Fitting an antibody to a bacterial glutaredoxin family protein

One threonine stood out on the surface of this target, a glutaredoxin family protein from bacteria. It sat in a strand between two valines, with its backbone available to hydrogen bond with an antibody loop. All structures and effects described here came from a prediction model, and real binding may differ.

The target: MTGSPHITFVTRDRCSICEDLHERVLAHTKRLGIDVVTVDVDTDPALLERYGHTVPVLLRADGTVLAAGRVSTPSLLVALVAAKRSNR

The starting antibody Fv: VH: QVQLVQSGAEVKKPGASVKVSCKASGYNIIFYIMNWVRQAPGQGLEWMGWIIPALNSANYAQKVQGRVTMTADTSTSTAYMDLRSLRSDDTAVYYCARGKDLRLIYTNKGMDVWGQGTTVTVSS VL: DIVMTQTPLSLSVTPGQPASISCKSSQSLLRGRGRQLLYWYLQKPGQPPQLLIYEASNRASGVPDRFSGSGSGTDFTLKISRVEAEDVGIYYCMQQYGLPHTFGQGTKVEIK

This is the structural model for those sequences.
């Protein structure tokens, strides 16, 4: 609930679904003015336990799941627009 | 310019708690991991843990697990390290240090900016 | 925990002469894309540590080119081609491959 919108992309190395979604996230968040941070689930045991079976995961600023797994571009755009509006 | 400014020196008795603040300026703390590192007198460096402000997620070294809480307040750009049940061997200089830039997937530049350090003395 | 072992623990150098510090890890620090998660820090007297080398071989911003890092896997080296008076202090290697992050014992460098 800060004044700065951001989302967190939880990913894993050598994951083609993760790489595909990441490219689309970066492209659309740049256009929408949404800041993105990226964390690798394998570098933090707490993240691995929580997200290791569901990566890729896109999280809101409050840590709730915005999208996970295979996500179509239309669904991604709906989610990103919703996240930008609720971050206000 | 990027800067980390820590709270002042503390003298504590065993069993007390200490909370060290680390005010960041010149950058947005949401984009970086924040580490805490301590150094006992005449000794080397010891990593204590980190906070990932973007996720409000922390990880602690086993030696201090259960006694430490690391937090961040993004609205004030300030990280905190709260160490409880202090013992004489907690006497050290405590540093905050900016860690990995989370916007860079394939680069980890380590702890590139350090606070000035906060001396905590635990004595009876 | 990944153990980091530095040698020597103390080094006395004539100004202008080279110096070399070894750091060995108890396991490989190699991550994907060829990255070696090994870091070098200098702590000058009375100062906080400062980053010298990241990912084994990259100089941090503002670090003179007389400092160089090399190595891979478990064996790493920091070299100072010509030691200057301002290089006095304690040098630490550190790994960020795994948690907890761990430092070597430190190498004290002095001018003779």
């Amino acid at each position: 609930m800060t004044g700065s919108p951001h989302i967190t992309f939880v990913t894993r190395d050598r994951c083609s679904i993760c790489e595909d979604l990441h490219e689309r996230v970066l492209a659309h968040t740049k256009r929408l003015g949404i800041d993105v941070v990226t964390v690798d689930v394998d570098t933090d045991p707490a993240l691995l336990e929580r997200y290791g079976h569901t990566v890729p995961v896109l999280l809101r600023a409050d840590g709730t799941v915005l999208a996970a797994g295979r996500v179509s571009t239309p669904s991604l755009l709906v989610a990103l627009v919703a996240a930008k509006r609720s971050n206000r | 310019q990027v800067q980390l400014v820590q709270s002042g020196a503390e003298v504590k008795k065993p069993g007390a708690s200490v909370k060290v603040s680390c005010k960041a300026s010149g950058y947005n703390i949401i984009f970086y991991i924040m580490n805490w590192v301590r150094q006992a007198p005449g000794q080397g460096l010891e990593w204590m843990g980190w906070i990932i402000p973007a996720l409000n997620s922390a990880n602690y070294a086993q030696k201090v697990q259960g006694r430490v809480t690391m937090t961040a307040d993004t609205s004030t750009s300030t990280a905190y390290m709260d160490l409880r049940s202090l013992r004489s061997d907690d006497t050290a200089v405590y540093y905050c240090a900016r860690g990995k830039d989370l916007r860079l997937i394939y680069t980890n530049k380590g702890m590139d900016v350090w606070g000035q350090g906060t001396t905590v003395t635990v004595s009876s | 925990d990944i153990v980091m072992t530095q040698t020597p623990l103390s080094l006395s150098v004539t100004p202008g002469q080279p110096a070399s510090i070894s750091c060995k890890s108890s396991q490989s620090l190699l991550r994907g894309r060829g990255r070696q998660l090994l870091y070098w820090y200098l702590q000058k007297p009375g100062q906080p540590p400062q980053l010298l080398i990241y990912e084994a071989s990259n100089r941090a911003s503002g670090v003179p080119d007389r400092f160089s890092g090399s190595g891979s896997g478990t064996d790493f080296t920091l070299k100072i081609s010509r030691v200057e008076a301002e290089d006095v202090g304690i040098y630490y290697c550190m790994q960020q491959y795994g948690l907890p992050h761990t430092f070597g014992q430190g190498t004290k460098v002095e001018i003779k």

Numbering runs sequentially along each chain. Antibody residues are marked heavy or light, and unmarked residues belong to the target.

That threonine was T38, and its backbone partner was heavy L102 in CDR-H3. Heavy CDR-H1 lay against H6, D35 and V37, while CDR-H2 reached T8, V39, D44 and L47. Each mutant was compared with the template, the best design up to that point.

Heavy L102Q made predicted affinity fall sharply. Glutamine kept the backbone bond to T38, but touched only V37 where leucine had covered V39 too. A polar amide was probably a poor match for these greasy valines.

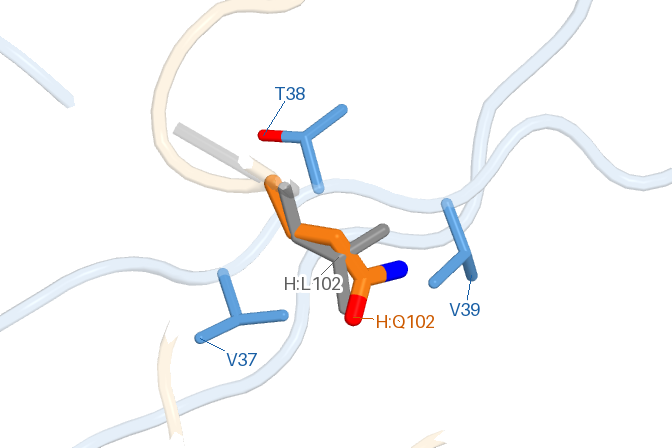
Heavy L102Q beside V37, T38 and V39, with the old side chain gray, the new one orange and target residues blue. The close-ups each come from a single predicted structure, whose polar contacts are dashed; only those that persist from model to model count as bonds in the text.

Heavy F31K, in CDR-H1, brought a large predicted loss. Phenylalanine had rested on D35 and V37, whereas lysine only grazed them, and heavy L102 lost hold of V39. A flexible positive charge apparently could not replace the ring, even beside an aspartate.

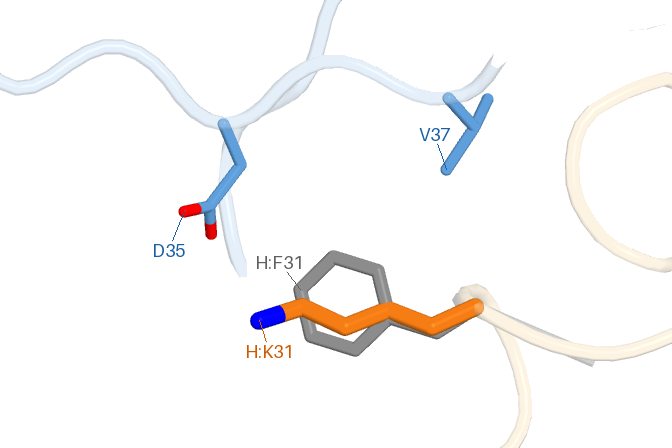
Heavy F31K near D35 and V37.

Heavy I105Y, in CDR-H3, was predicted to boost binding. Isoleucine had touched H22 and T38. Tyrosine kept both, extended to T11 and D40, and hydrogen bonded to D13, so its broad ring and polar tip seemed to suit this rather polar patch. This mutant became the template.

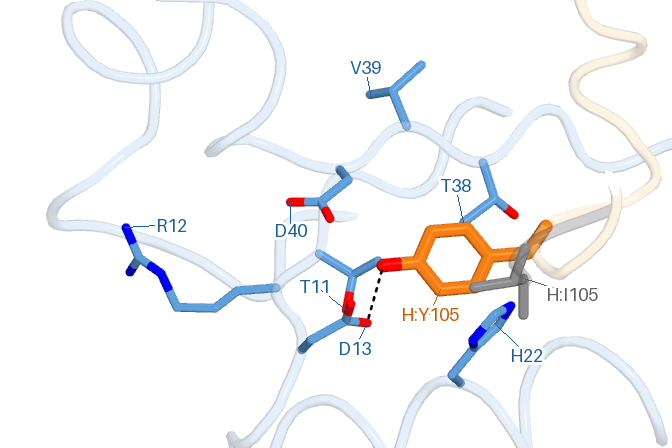
Heavy I105Y among T11, D13, H22, T38 and D40.

Heavy F31Y/L55T left predicted affinity about level. Tyrosine kept the old ring's contacts and added a hydrogen bond to D35. In CDR-H2, threonine traded leucine's packing on T8, V39 and L47 for a hydrogen bond to D44. The antibody shifted, rearranging its contacts around T43 and D44. Gains and losses may have cancelled, and the template stayed.

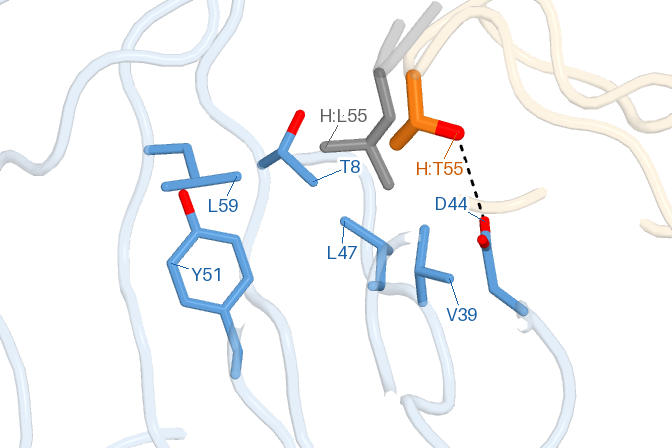
Heavy L55T with T8, V39, D44 and L47.

With heavy L102A, predicted affinity decreased. Alanine preserved the T38 bond and the V37 contact but fell short of V39. Glutamine had lost the same contact at greater cost, suggesting that polarity here was worse than small size.

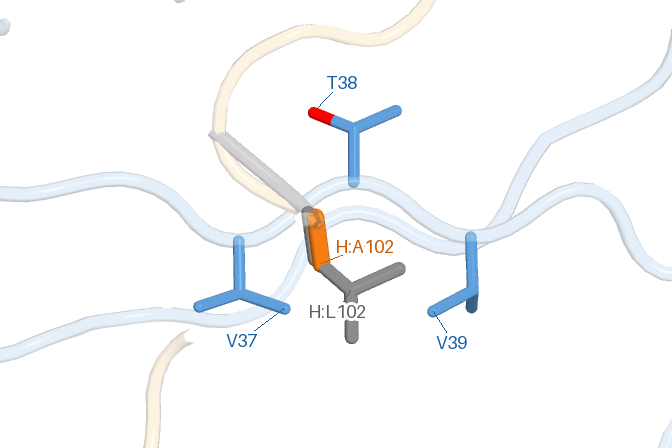
Heavy L102A beside V37, T38 and V39.

Heavy Y105R was predicted to be harmful. Arginine formed a salt bridge with E19 and a hydrogen bond to H22, but abandoned T11, D13, T38 and D40. The new charge pair seemingly did not repay the lost coverage.

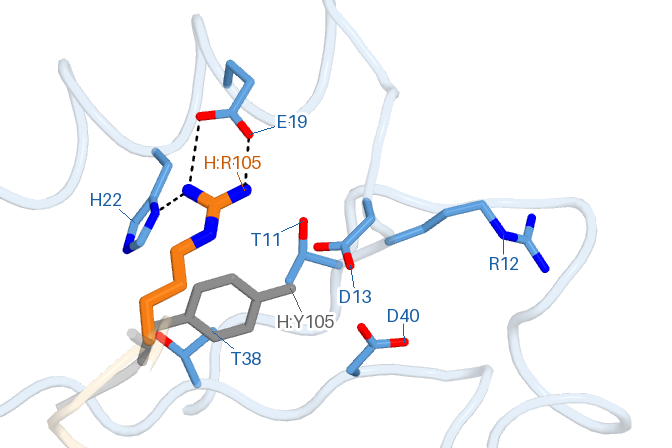
Heavy Y105R with T11, D13, E19, H22, T38 and D40.

Heavy I30L/Y105A also lowered predicted affinity. Leucine lay on H6 as isoleucine had, while alanine retained only T38 from the tyrosine's footprint. New hydrogen bonds formed elsewhere, to H6, D13 and H22, but contacts with V39 and D44 were lost. Removing the ring was the likelier cause, though it was not isolated.

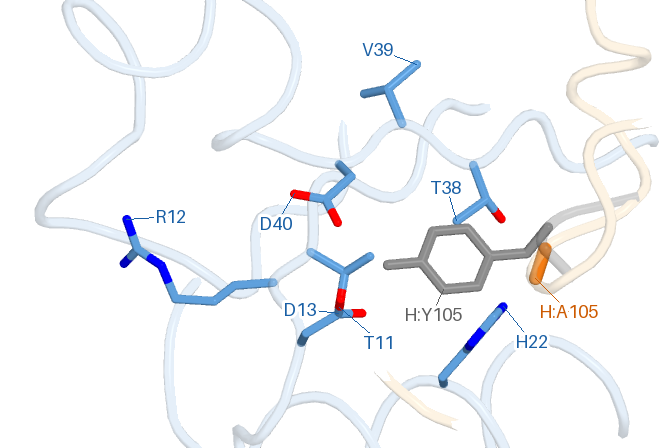
Heavy Y105A among T11, D13, H22, T38 and D40.

Heavy F31A/L102I produced a steep predicted loss. The model could not place the antibody with confidence, so there were no reliable contacts to read. Both original residues had leaned on V37, and altering them together may have undermined the fit along that strand.

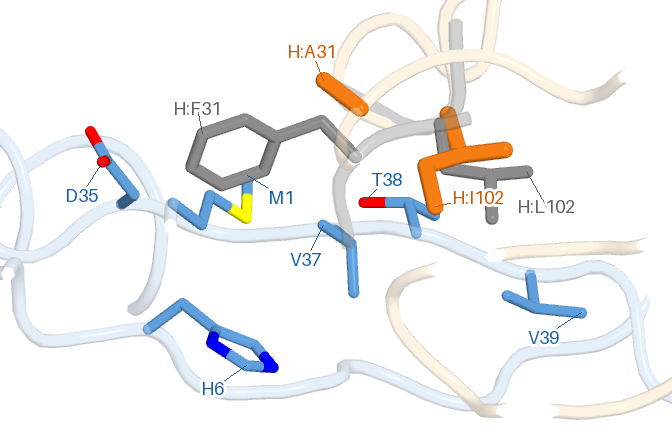
Heavy F31A/L102I with D35, V37, T38 and V39.

Heavy S57T/Y105F was predicted to diminish binding. Phenylalanine packed as tyrosine had but lacked the hydroxyl that bonded to D13, which light G32 and light R35 engaged instead. In CDR-H2, threonine lost serine's faint contact with D44, A46 and L47. Either mutation could have been responsible.

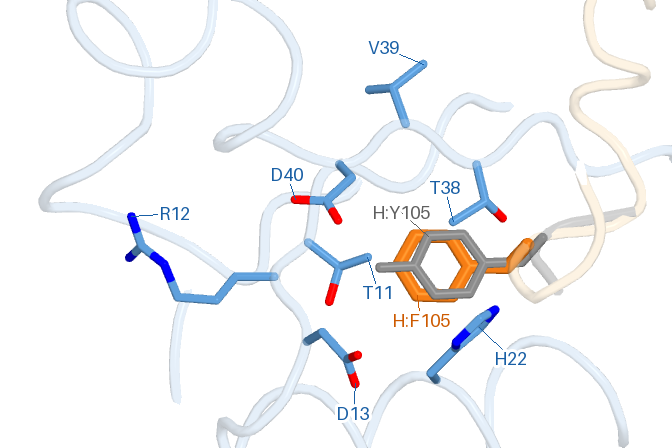
Heavy Y105F among T11, D13, H22, T38 and D40.

Heavy F31H with light L99I gave a predicted gain. Histidine let go of V37 but stayed against D35 and hydrogen bonded to it, as a polar ring can. In CDR-L3, isoleucine rested on P45 where leucine had touched D44, plausibly a better home for a nonpolar group. Heavy A54 also gained a bond to H6, heavy N59 one to the A46 backbone, and light R35 a salt bridge with D13. The credit could not be divided, and both mutations entered the template.

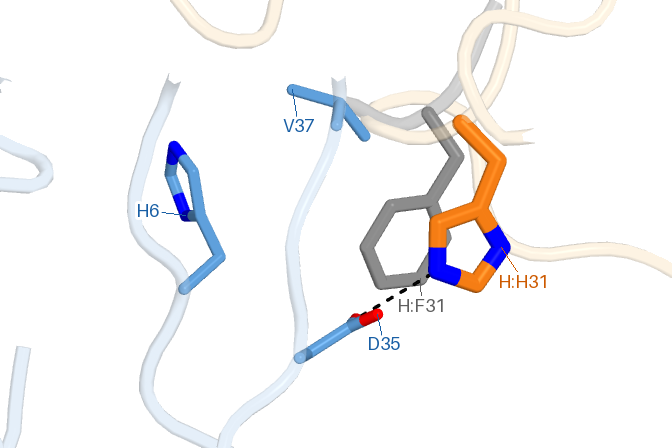
Heavy F31H near H6, D35 and V37.

For heavy S57Y with light G32L, predicted affinity fell. Tyrosine settled onto D44, A46 and L47, which serine had only brushed, and hydrogen bonded to D44. In CDR-L1, leucine reached D13 and R14 where glycine had no steady contact. However, heavy L55 lost L47, heavy N59 lost its A46 bond, and the light R35 salt bridge broke. The added bulk may have displaced better interactions.

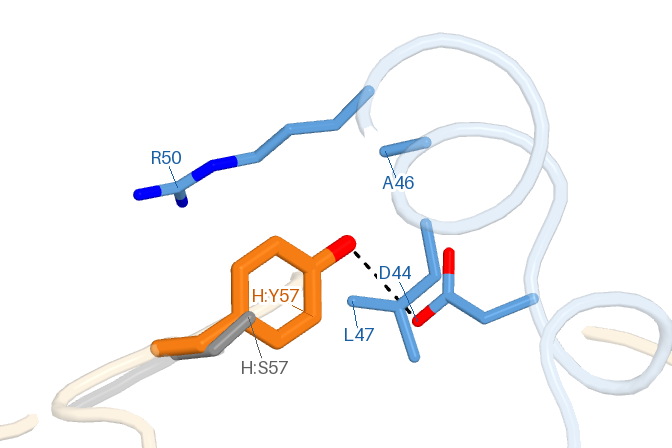
Heavy S57Y beside D44, A46 and L47.

Predicted affinity rose with heavy I52M/R103K. In CDR-H2, isoleucine had hardly reached D44, while the longer, flexible methionine lay on nonpolar V39 and L47. In CDR-H3, arginine had skimmed V36 and V37, whereas lysine made a salt bridge with D35 and a hydrogen bond to the V36 backbone. Light R31 also met T43, although light R35 released D13. Either mutation could have helped, and the pair joined the template.

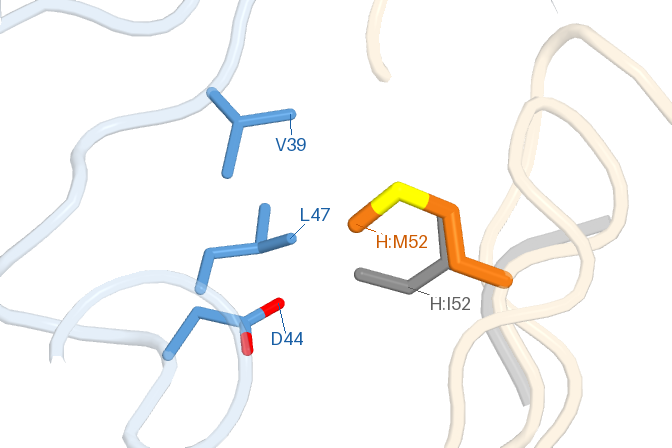
Heavy I52M with V39, D44 and L47.

Heavy N28D/L102G was a predicted loss. In CDR-H1, aspartate put a negative charge near D35, which asparagine had just grazed. Glycine kept the T38 bond but covered neither valine, and heavy K103 lost its bond to V36. Repulsion and missing packing were both plausible causes.

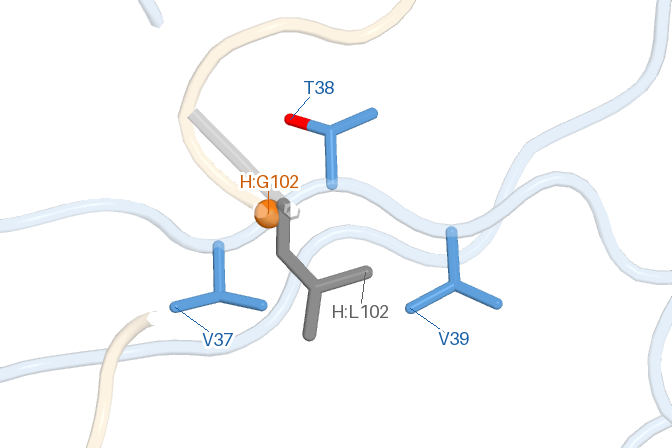
Heavy L102G beside V37, T38 and V39.

Heavy N28H with light R31N was predicted to be harmless, without improving on the template. Histidine stayed as marginal to D35 as asparagine had been. Light N31 gave up the arginine's contact with T43, while light R33 formed salt bridges with D13 and D40. That contact was apparently dispensable, or else compensated.

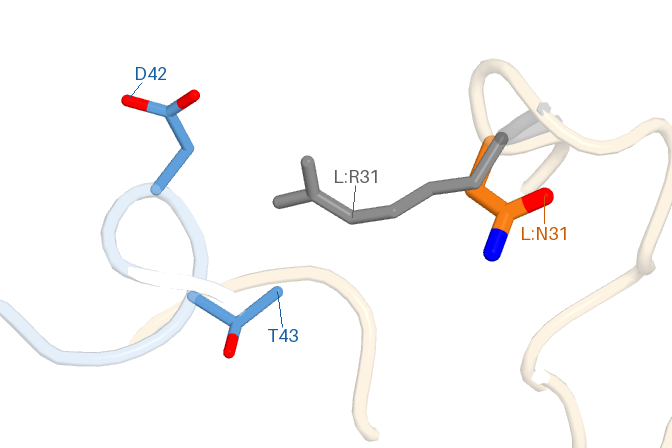
Light R31N near D42 and T43.

Heavy L55W/Y106Q was predicted to diminish binding greatly. Tryptophan touched T8, L47 and L59 just as leucine had, but heavy M52 lost L47 and heavy N59 lost its A46 bond. In CDR-H3, glutamine dropped tyrosine's slight contact with D13 and H22. Crowding by tryptophan was possible, though the contacts did not fully explain so large a fall.

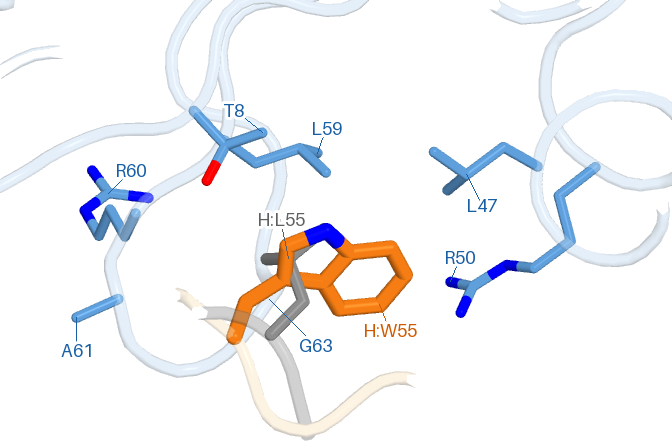
Heavy L55W among T8, L47 and L59.

Heavy Y105L barely moved predicted affinity, and the tyrosine stayed. Leucine held T11 and T38 but gave up H22, V39, D40 and the D13 bond, while light R33 paired with D13. The contacts did not explain why this was tolerated when the phenylalanine mutant had lost ground, though that one had a second mutation and an earlier template.

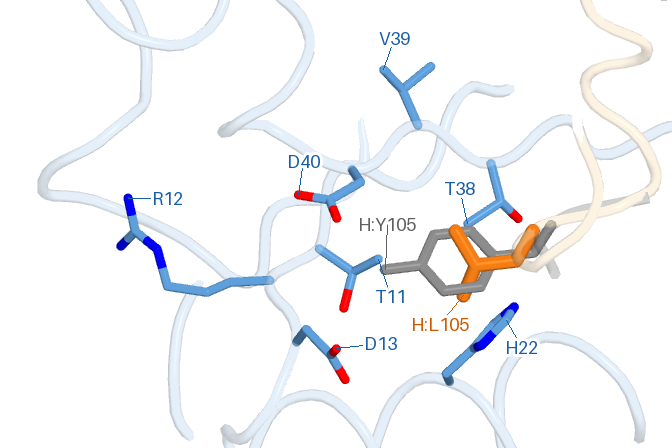
Heavy Y105L among T11, D13, H22, T38 and D40.

Heavy A54F, in CDR-H2, decreased predicted affinity. The ring packed against H6, I7 and A61, but alanine's backbone hydrogen bond to H6 disappeared. A small residue probably let the loop approach in a way that extra packing could not replace.

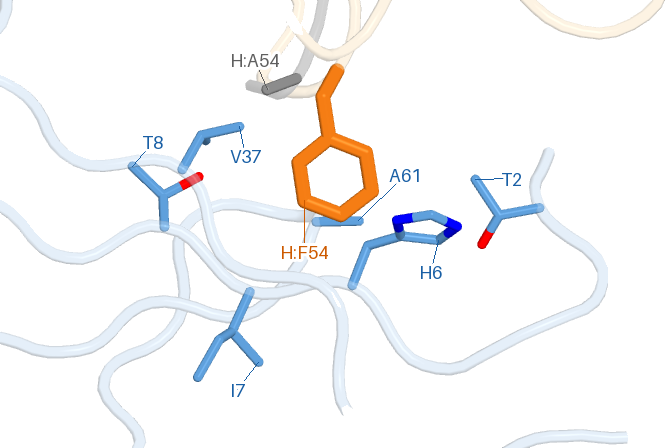
Heavy A54F with H6, I7 and A61.

The best design overall carried heavy F31H/I52M/R103K/I105Y and light L99I. Its modelled interface was confident, and its predicted affinity was far above that of the starting antibody.

Its sequence: VH: QVQLVQSGAEVKKPGASVKVSCKASGYNIIHYIMNWVRQAPGQGLEWMGWIMPALNSANYAQKVQGRVTMTADTSTSTAYMDLRSLRSDDTAVYYCARGKDLKLYYTNKGMDVWGQGTTVTVSS VL: DIVMTQTPLSLSVTPGQPASISCKSSQSLLRGRGRQLLYWYLQKPGQPPQLLIYEASNRASGVPDRFSGSGSGTDFTLKISRVEAEDVGIYYCMQQYGIPHTFGQGTKVEIK

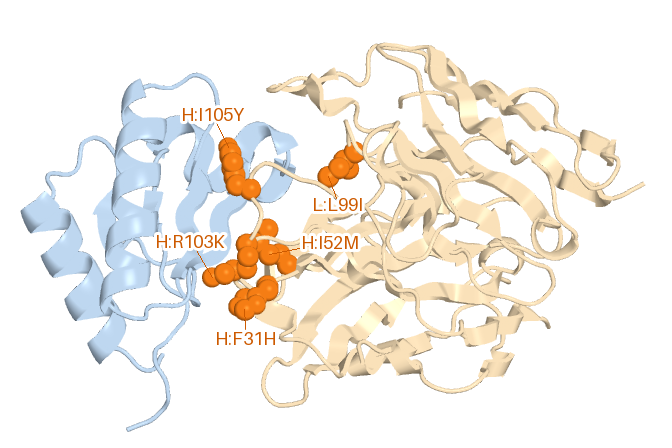
The final complex, with the target pale blue, the antibody pale orange and side chains that differ from the start as orange spheres.

For this target, the predictions favor a backbone bond to T38, with leucine at heavy 102 spanning V37 and V39. Heavy 105 prefers a sizeable uncharged side chain on T11 and T38: tyrosine, which also reaches D13, or leucine. Near D35, the favored design has a hydrogen-bonding ring at heavy 31 and lysine at heavy 103. Methionine at heavy 52 and leucine at heavy 55 cover the patch around L47, while isoleucine at light 99 meets P45. These choices, apart from heavy 102 and 105, were supported only in combinations. Heavy 54 is best kept small for its backbone bond to H6, with heavy W50 and heavy N59 holding D44.

The predictions disfavor a polar or shortened side chain at heavy 102, lysine at heavy 31, arginine at heavy 105 and a bulky ring at heavy 54. Less certainly, they argue against large rings at heavy 55 and 57, alanine at heavy 31 or 105, and a negative charge beside D35.